# Design review: a minibinder against a LysR-type protein

The target is an HTH LysR-type domain-containing protein from an unclassified Paraburkholderia, possibly a single domain of it.

Target sequence: MNFKHLYYFWMAARTGGMIHAGQRIHITPQTLSGQIKVLEARLGCQLFERAGRNVQLTEAGRLAAGYAEEIFLLGEELEGALKRYANASTDEGMRAR

Starting binder: ESTRFWELDDDEDALRFFRRLASAVKRNGGGSREVRRLLRRFASLFSFFGGDEFREAVEEALA

Computed backbone of the complex, before any changes:
């Protein structure tokens, strides 16, 4: 299981289904669904359920979507913080002032 | 915005990403308290999906 499996789930949760998520990230709904099924198998539960001809989040899916959102928000913050951290270290090394 | 860590599509690359981040923090004498907090929280949240190996990799590198 990798970041891409989780990202595909997060996109499907945000956009309300596999078709809309696939259009946004340029993959087929079938590929997207397959990647999400890997995640469901790892968790031992379904994250989506049928809602007519579409899908919706299960209770477990809503919980997982909250975790996913936090992960991707923190990932962006962390990358930003590391850039400042690396720059400060480089500046200190160059700085004889 | 253009380069995102979730575009990593290899499990080995994801583990390497966590290890590199933690090692960078450790090399800088523990670094920013903010960076350590974010890294630990990130690994902890990811362990809900990815398993303990990611959290353990961060803790090993920070030790």
């Amino acid at each position: 299981m990798n970041f891409k499996h989780l990202y595909y789930f997060w996109m499907a949760a945000r956009t309300g289904g596999m078709i809309h998520a696939g259009q946004r990230i340029h993959i087929t709904p079938q590929t997207l669904s397959g990647q999400i099924k890997v995640l469901e198998a790892r968790l031992g539960c379904q994250l989506f359920e049928r809602a007519g001809r579409n899908v919706q989040l299960t209770e477990a899916g809503r919980l997982a979507a909250g975790y996913a959102e936090e992960i991707f928000l923190l990932g962006e913050e962390l990358e930003g913080a590391l850039k400042r951290y690396a720059n400060a270290s480089t500046d200190e090394g160059m700085r004889a002032r | 915005e253009s380069t995102r860590f979730w575009e990593l599509d290899d499990d080995e690359d994801a583990l390497r990403f966590f290890r590199r981040l933690a090692s960078a923090v450790k090399r800088n004498g523990g670094g920013s308290r903010e960076v350590r907090r974010l890294l630990r929280r990130f690994a902890s949240l990811f362990s809900f999906f990815g398993g303990d190996e990611f959290r353990e990799a961060v803790e090993e590198a920070l030790a």

The site combines the target's N-terminus, Met1 to Tyr8, with a largely hydrophobic helical face running from Ala64 to Ala86. Target Arg42, Glu70 and Glu77 offer charged partners. The binder covers this surface mainly with an N-terminal loop and two helices. All structures here are models, and every effect on binding is predicted from them rather than measured.

Each candidate is compared with the parent, the best design so far. Edits are always to the binder.

## 1. Leu39→Met, Arg41→Ala

In helix 2, Leu39 touches target Leu78, while Arg41 pairs with target Glu70 and lies against Leu74. The candidate is inferior by the score and has no reliable pose. Losing the salt bridge may matter, but neither edit is isolated.

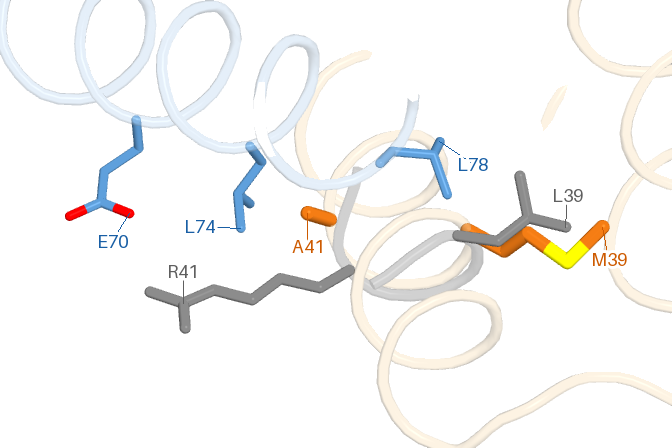
Leu39→Met and Arg41→Ala overlaid on the parent's pose near target Glu70, Leu74 and Leu78, with old side chains gray, new ones orange and target residues blue. Dashes in these pictures mark polar contacts in a single prediction; the text follows the consensus of the predictions, so the two can differ.

## 2. Asp10→Ser

Loop residue Asp10 only grazes target Asn2. The edit is predicted to strengthen binding greatly and is carried forward. Ser10 itself makes little contact, but binder Leu8 gains backbone hydrogen bonds to target Phe3 and Lys4, and binder Ala24 meets target Leu82. Serine probably lets the loop settle against the target's backbone.

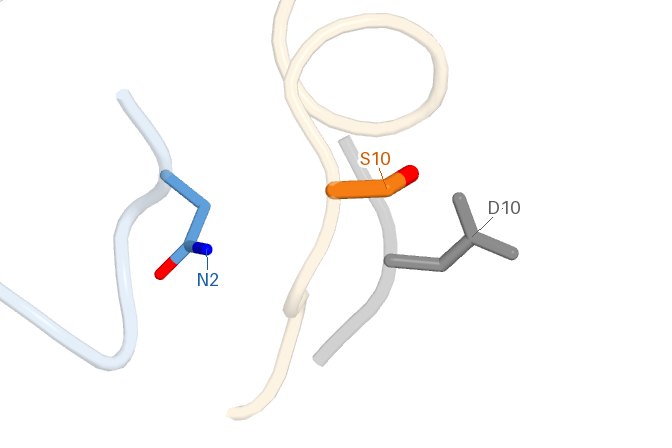
Asp10→Ser beside target Asn2.

## 3. Phe5→Leu, Leu39→His, Arg41→Lys

Loop residue Phe5 contacts target Phe3, Phe72, Gly75, Glu76 and Glu79; Leu39 and Arg41 hold target Leu78, Glu70 and Leu74. The modelled interface deteriorates sharply, leaving no dependable placement. A lost aromatic ring or a polar histidine against leucine could each contribute.

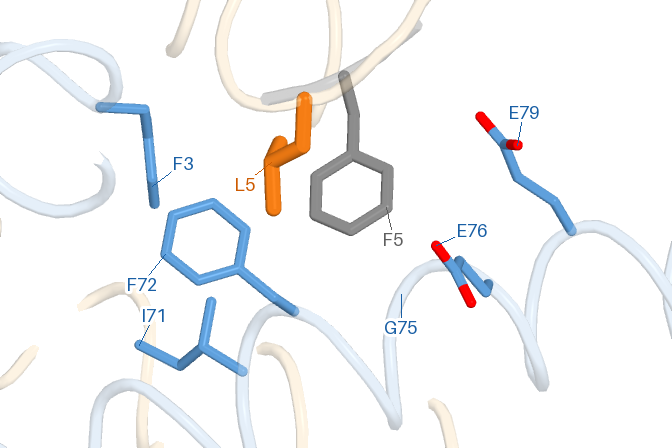
Phe5→Leu near target Phe3, Phe72 and Glu79.

## 4. Phe42→Gly

Phe42, in helix 2, sits among target Phe3, Ile71, Leu74, Gly75 and Leu78. The edit is computed to be highly unfavorable, and no clear pose emerges. Glycine likely empties the hydrophobic center of the interface and loosens the helix.

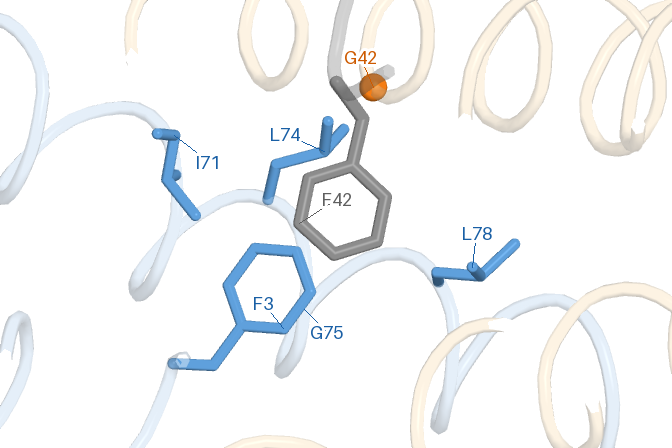
Phe42→Gly among target Phe3, Ile71, Leu74, Gly75 and Leu78.

## 5. Phe5→Tyr, Asn28→Arg, Leu38→Lys

Phe5 occupies the patch around target Phe3 and Phe72, Asn28 in helix 1 touches target Tyr85, and Leu38 in helix 2 meets target Leu74, Glu77 and Leu78. The candidate is superior by the score and becomes the parent.

Tyr5 contacts target Phe3, Tyr7 and Phe72, and Arg28 adds a hydrogen bond to the backbone of target Leu82. Lys38 keeps both leucine contacts and forms a salt bridge with target Glu77. These gains plausibly outweigh two lost contacts, binder Arg4 with target Glu79 and binder Trp6 with target Phe72, though the credit cannot be divided here.

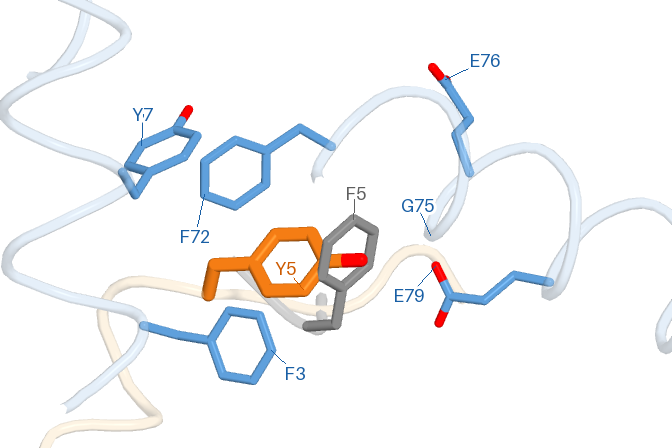
Phe5→Tyr near target Phe3, Tyr7 and Phe72.

## 6. Phe49→Glu

Late in helix 2, Phe49 fills a pocket of target Met1, Leu6, Leu43, Ala64, Tyr67 and Ile71. The edit is predicted to be severely deleterious, and the binder cannot be placed with confidence. The likely cost is burying a charge among nonpolar groups.

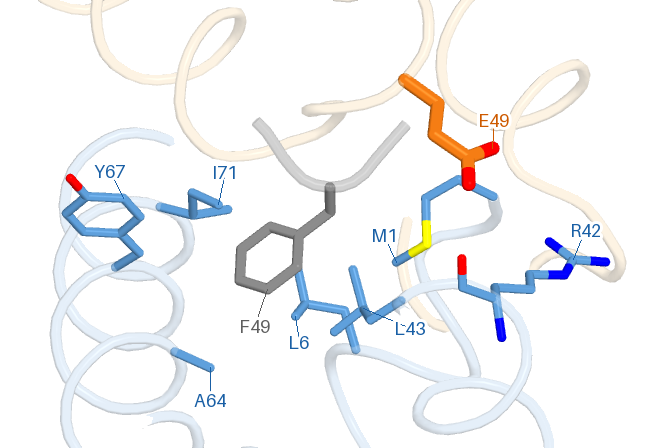
Phe49→Glu overlaid on the parent's pose near target Leu6, Leu43, Tyr67 and Ile71.

## 7. Gly29→Ala

Gly29, in helix 1, just brushes target Tyr85. The modelled interface improves, and the edit is kept. Ala29 now rests on that tyrosine, while binder Arg28 loses contact with it. The methyl group probably supplies both a small hydrophobic contact and a steadier helix.

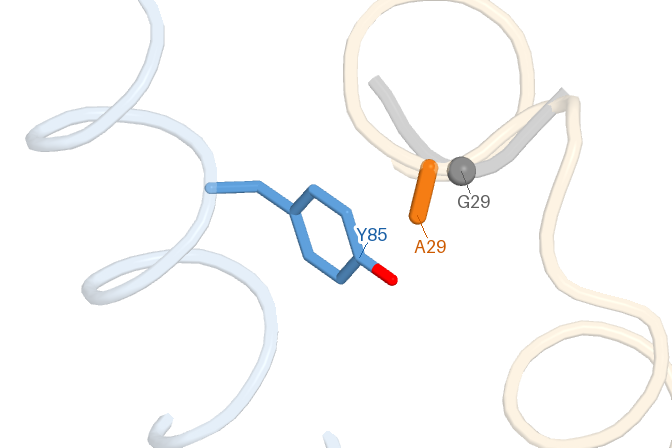
Gly29→Ala beside target Tyr85.

## 8. Lys38→Leu, Phe42→Gln

Lys38 pairs with target Glu77, and both it and the central Phe42 touch target Leu74 and Leu78. The candidate is far inferior by the score, with no settled pose. It removes a salt bridge and puts a polar amide in a hydrophobic patch; either could be responsible.

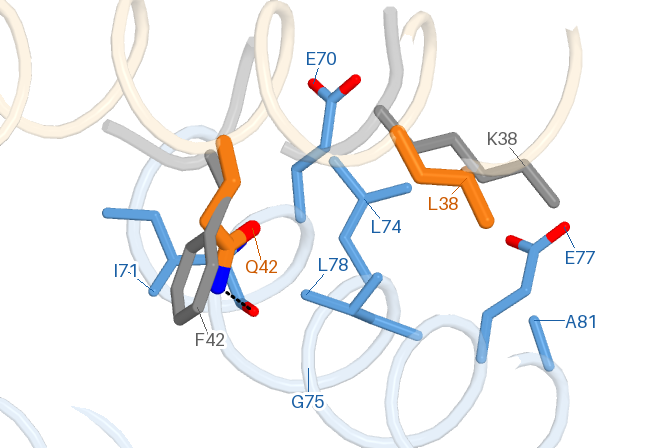
Lys38→Leu and Phe42→Gln near target Ile71, Leu74, Glu77 and Leu78.

## 9. Asp11→Phe, Phe46→Tyr

Asp11, in helix 1, hydrogen-bonds to the backbone of target Met1 and pairs with target Arg42. Phe46, in helix 2, touches target Met1, Asn2, Phe3 and Leu6. Together the edits are predicted to weaken binding. Phe11 loses both polar interactions, while Tyr46 picks up a hydrogen bond to the target Met1 backbone. That bond may be too little compensation, although the binder's loop contacts also shift.

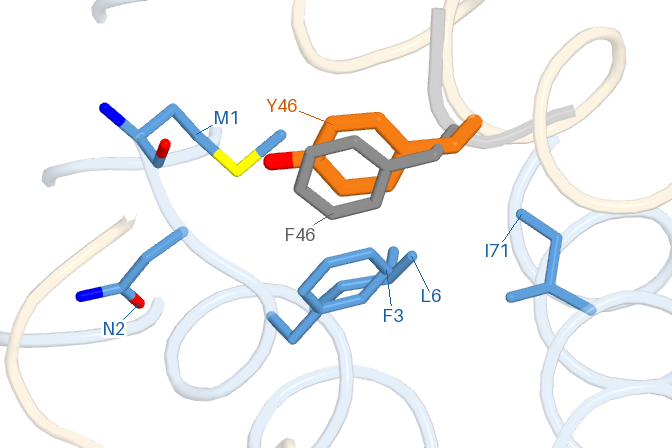
Phe46→Tyr near target Met1, Phe3 and Leu6.

## 10. Trp6→Pro

Loop residue Trp6 lies against target Tyr7 and Tyr8. The edit is computed to be strongly unfavorable and yields no trustworthy pose. Proline removes a broad aromatic surface and restricts the backbone, which may distort the loop.

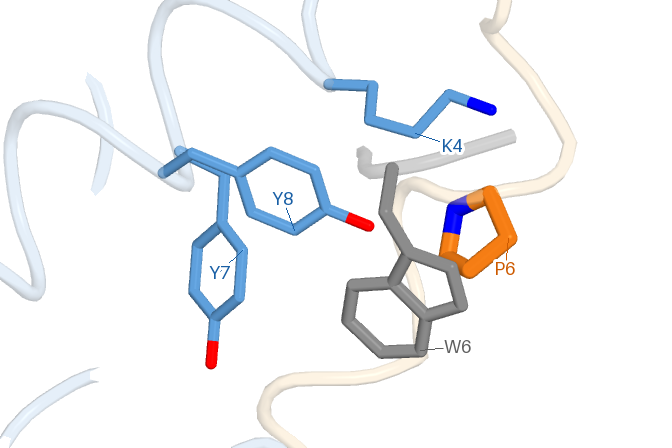
Trp6→Pro near target Lys4, Tyr7 and Tyr8.

## 11. Lys38→Leu

Lys38 spans target Leu74 and Leu78 and pairs with Glu77. Reverting it alone is predicted to weaken binding greatly, leaving the placement uncertain. This suggests the salt bridge matters in this parent. Earlier designs did dock with Leu38, so the need for lysine seems to depend on the surrounding sequence.

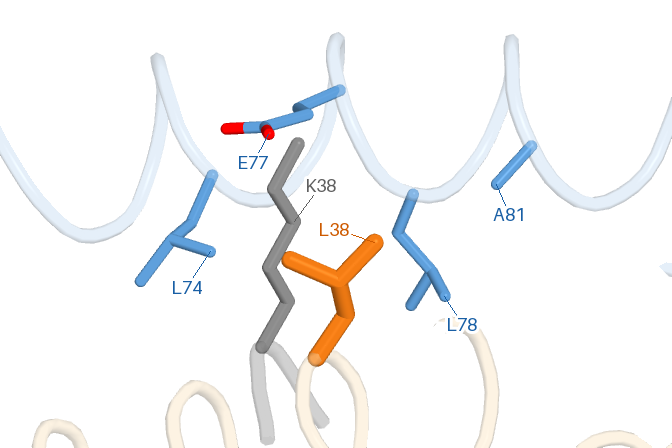
Lys38→Leu near target Leu74, Glu77 and Leu78.

## 12. Lys38→Arg, Phe49→Ala

Lys38 is the partner of target Glu77, and Phe49 fills the pocket around target Leu6 and Tyr67. The modelled interface deteriorates badly, with no reliable pose. Since arginine keeps the charge, the emptied pocket is the likelier cause, but neither edit is tested alone.

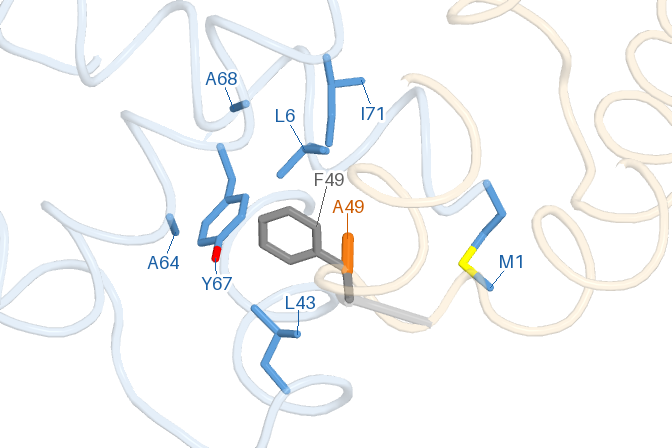
Phe49→Ala near target Leu6, Leu43, Tyr67 and Ile71.

## 13. Ser10→Thr

Ser10 makes only glancing contact with target Met1 and Asn2. The edit is predicted to be neutral, so the parent stays. Thr10 is equally peripheral, and the loop trades some contacts for others at target Met94 and Ala96. Either small hydroxyl side chain appears acceptable.

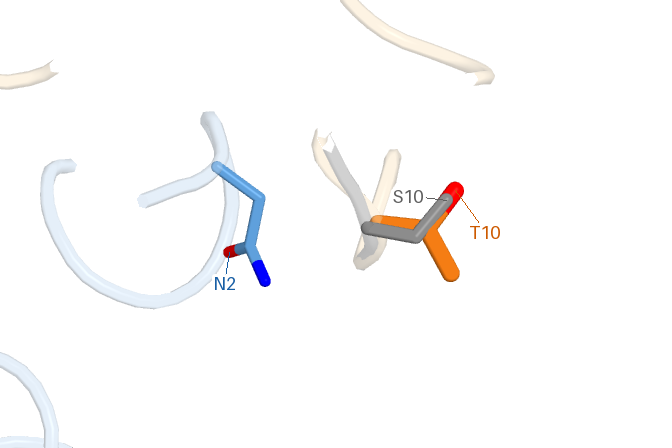
Ser10→Thr beside target Asn2.

## 14. Phe49→Leu

Phe49 reaches across its pocket, from target Met1 and Leu6 to Tyr67 and Ile71. The candidate is about level with the parent by the score and is not adopted. Leu49 retains only target Leu6, while the binder's loop shifts to meet target Arg95 and Ala96. A sizeable hydrophobic residue may suffice, though the pocket contacts alone do not explain the tolerance.

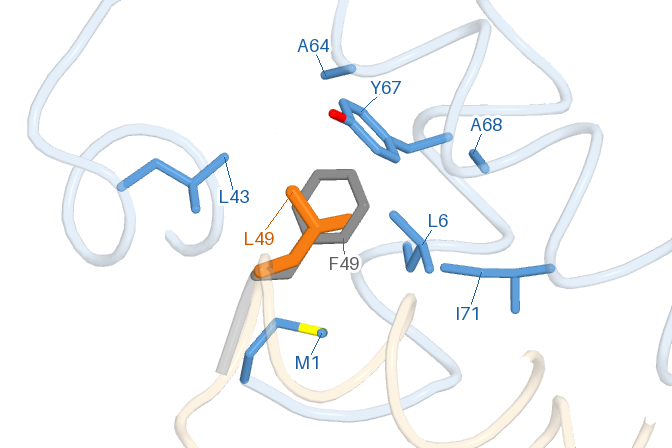
Phe49→Leu near target Leu6, Leu43, Tyr67 and Ile71.

## 15. Asp11→Glu, Phe46→Leu

Asp11 engages target Met1 and Arg42, and Phe46 covers target Met1, Asn2, Phe3 and Leu6. The pair is computed to be favorable and is carried forward. Glu11 preserves the hydrogen bond and salt bridge, and Leu46 contacts target Met1, Phe3 and Ile71. Binder Leu21 gains contact with target Leu78, while binder Phe18 and Phe42 leave target Phe3. A longer acid, a more compact hydrophobe, or both may ease the fit.

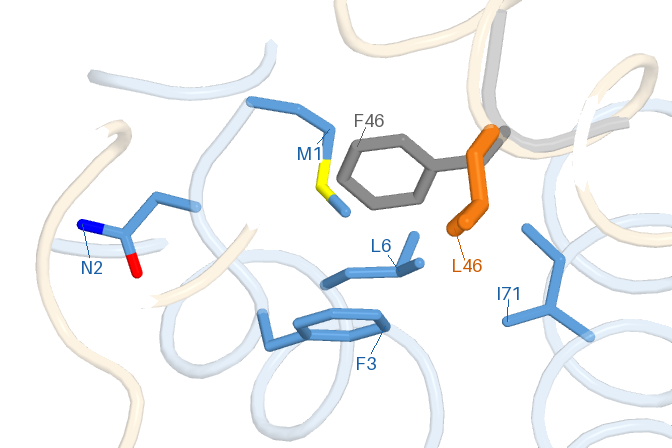
Phe46→Leu near target Met1, Phe3 and Ile71.

## 16. Trp6→Pro, Ser23→Arg

Trp6 rests on target Tyr7 and Tyr8, whereas Ser23 in helix 1 has no consistent partner. The combination is predicted to be highly deleterious, and the pose is unresolved. Given candidate 10, proline is the probable cause.

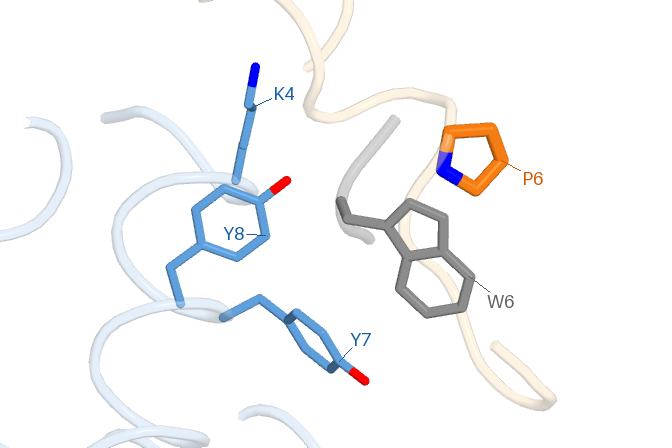
Trp6→Pro overlaid on the parent's pose near target Lys4, Tyr7 and Tyr8.

## 17. Trp6→Pro, Ala14→Ser

Trp6 contacts the same two target tyrosines, and Ala14 in helix 1 touches target Phe3. The candidate is far inferior by the score. Pro6 merely skims target Lys4, and binder Tyr5 and Leu8 lose their packing and backbone hydrogen bond, respectively, with target Phe3. Ser14 gains a hydrogen bond to that residue's backbone, apparently too little to offset the disturbed loop.

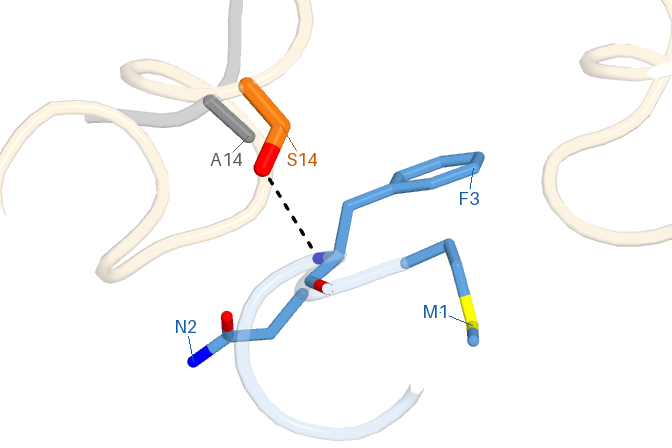
Ala14→Ser near target Met1, Asn2 and Phe3.

## The resulting design

Candidate 15 is the overall best, far superior to the start by the score and with a confidently predicted interface. It carries Phe5→Tyr, Asp10→Ser, Asp11→Glu, Asn28→Arg, Gly29→Ala, Leu38→Lys and Phe46→Leu.

Final binder: ESTRYWELDSEEDALRFFRRLASAVKRRAGGSREVRRKLRRFASLLSFFGGDEFREAVEEALA

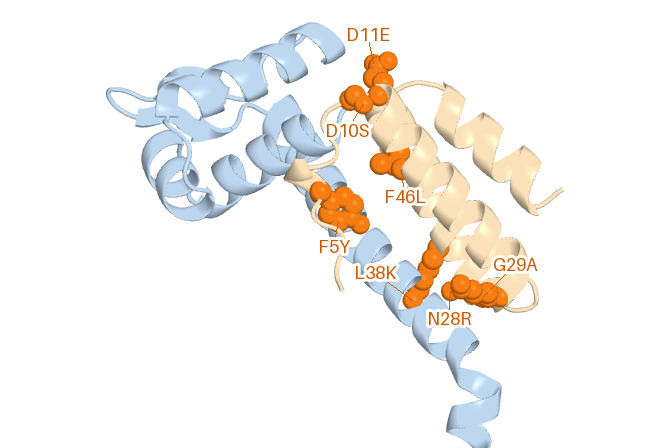
The final complex, with the target pale blue, the binder pale orange and side chains that differ from the start as orange spheres.

## What this target wants

The predictions favor a hydrophobic face on binder helix 2: Phe42 at the center, Leu45 and Leu46 against target Ile71, and phenylalanine or leucine at position 49. Complementary charges flank it, with binder Lys38, Arg41 and Glu11 meeting target Glu77, Glu70 and Arg42, respectively. Of those charges, only Lys38 is tested alone.

In the binder's loop, they favor aromatics at positions 5 and 6 and a small hydroxyl residue at 10, with Leu8 pairing to the target's backbone. In helix 1, Ala29 suits target Tyr85.

The changes to avoid in the binder, by these predictions, are proline at 6, glycine at 42, a buried acid at 49 and a return to leucine at 38. Glutamine at 42, alanine at 49 and loss of charge at 11 or 41 are also suspect, though each is seen only alongside another edit.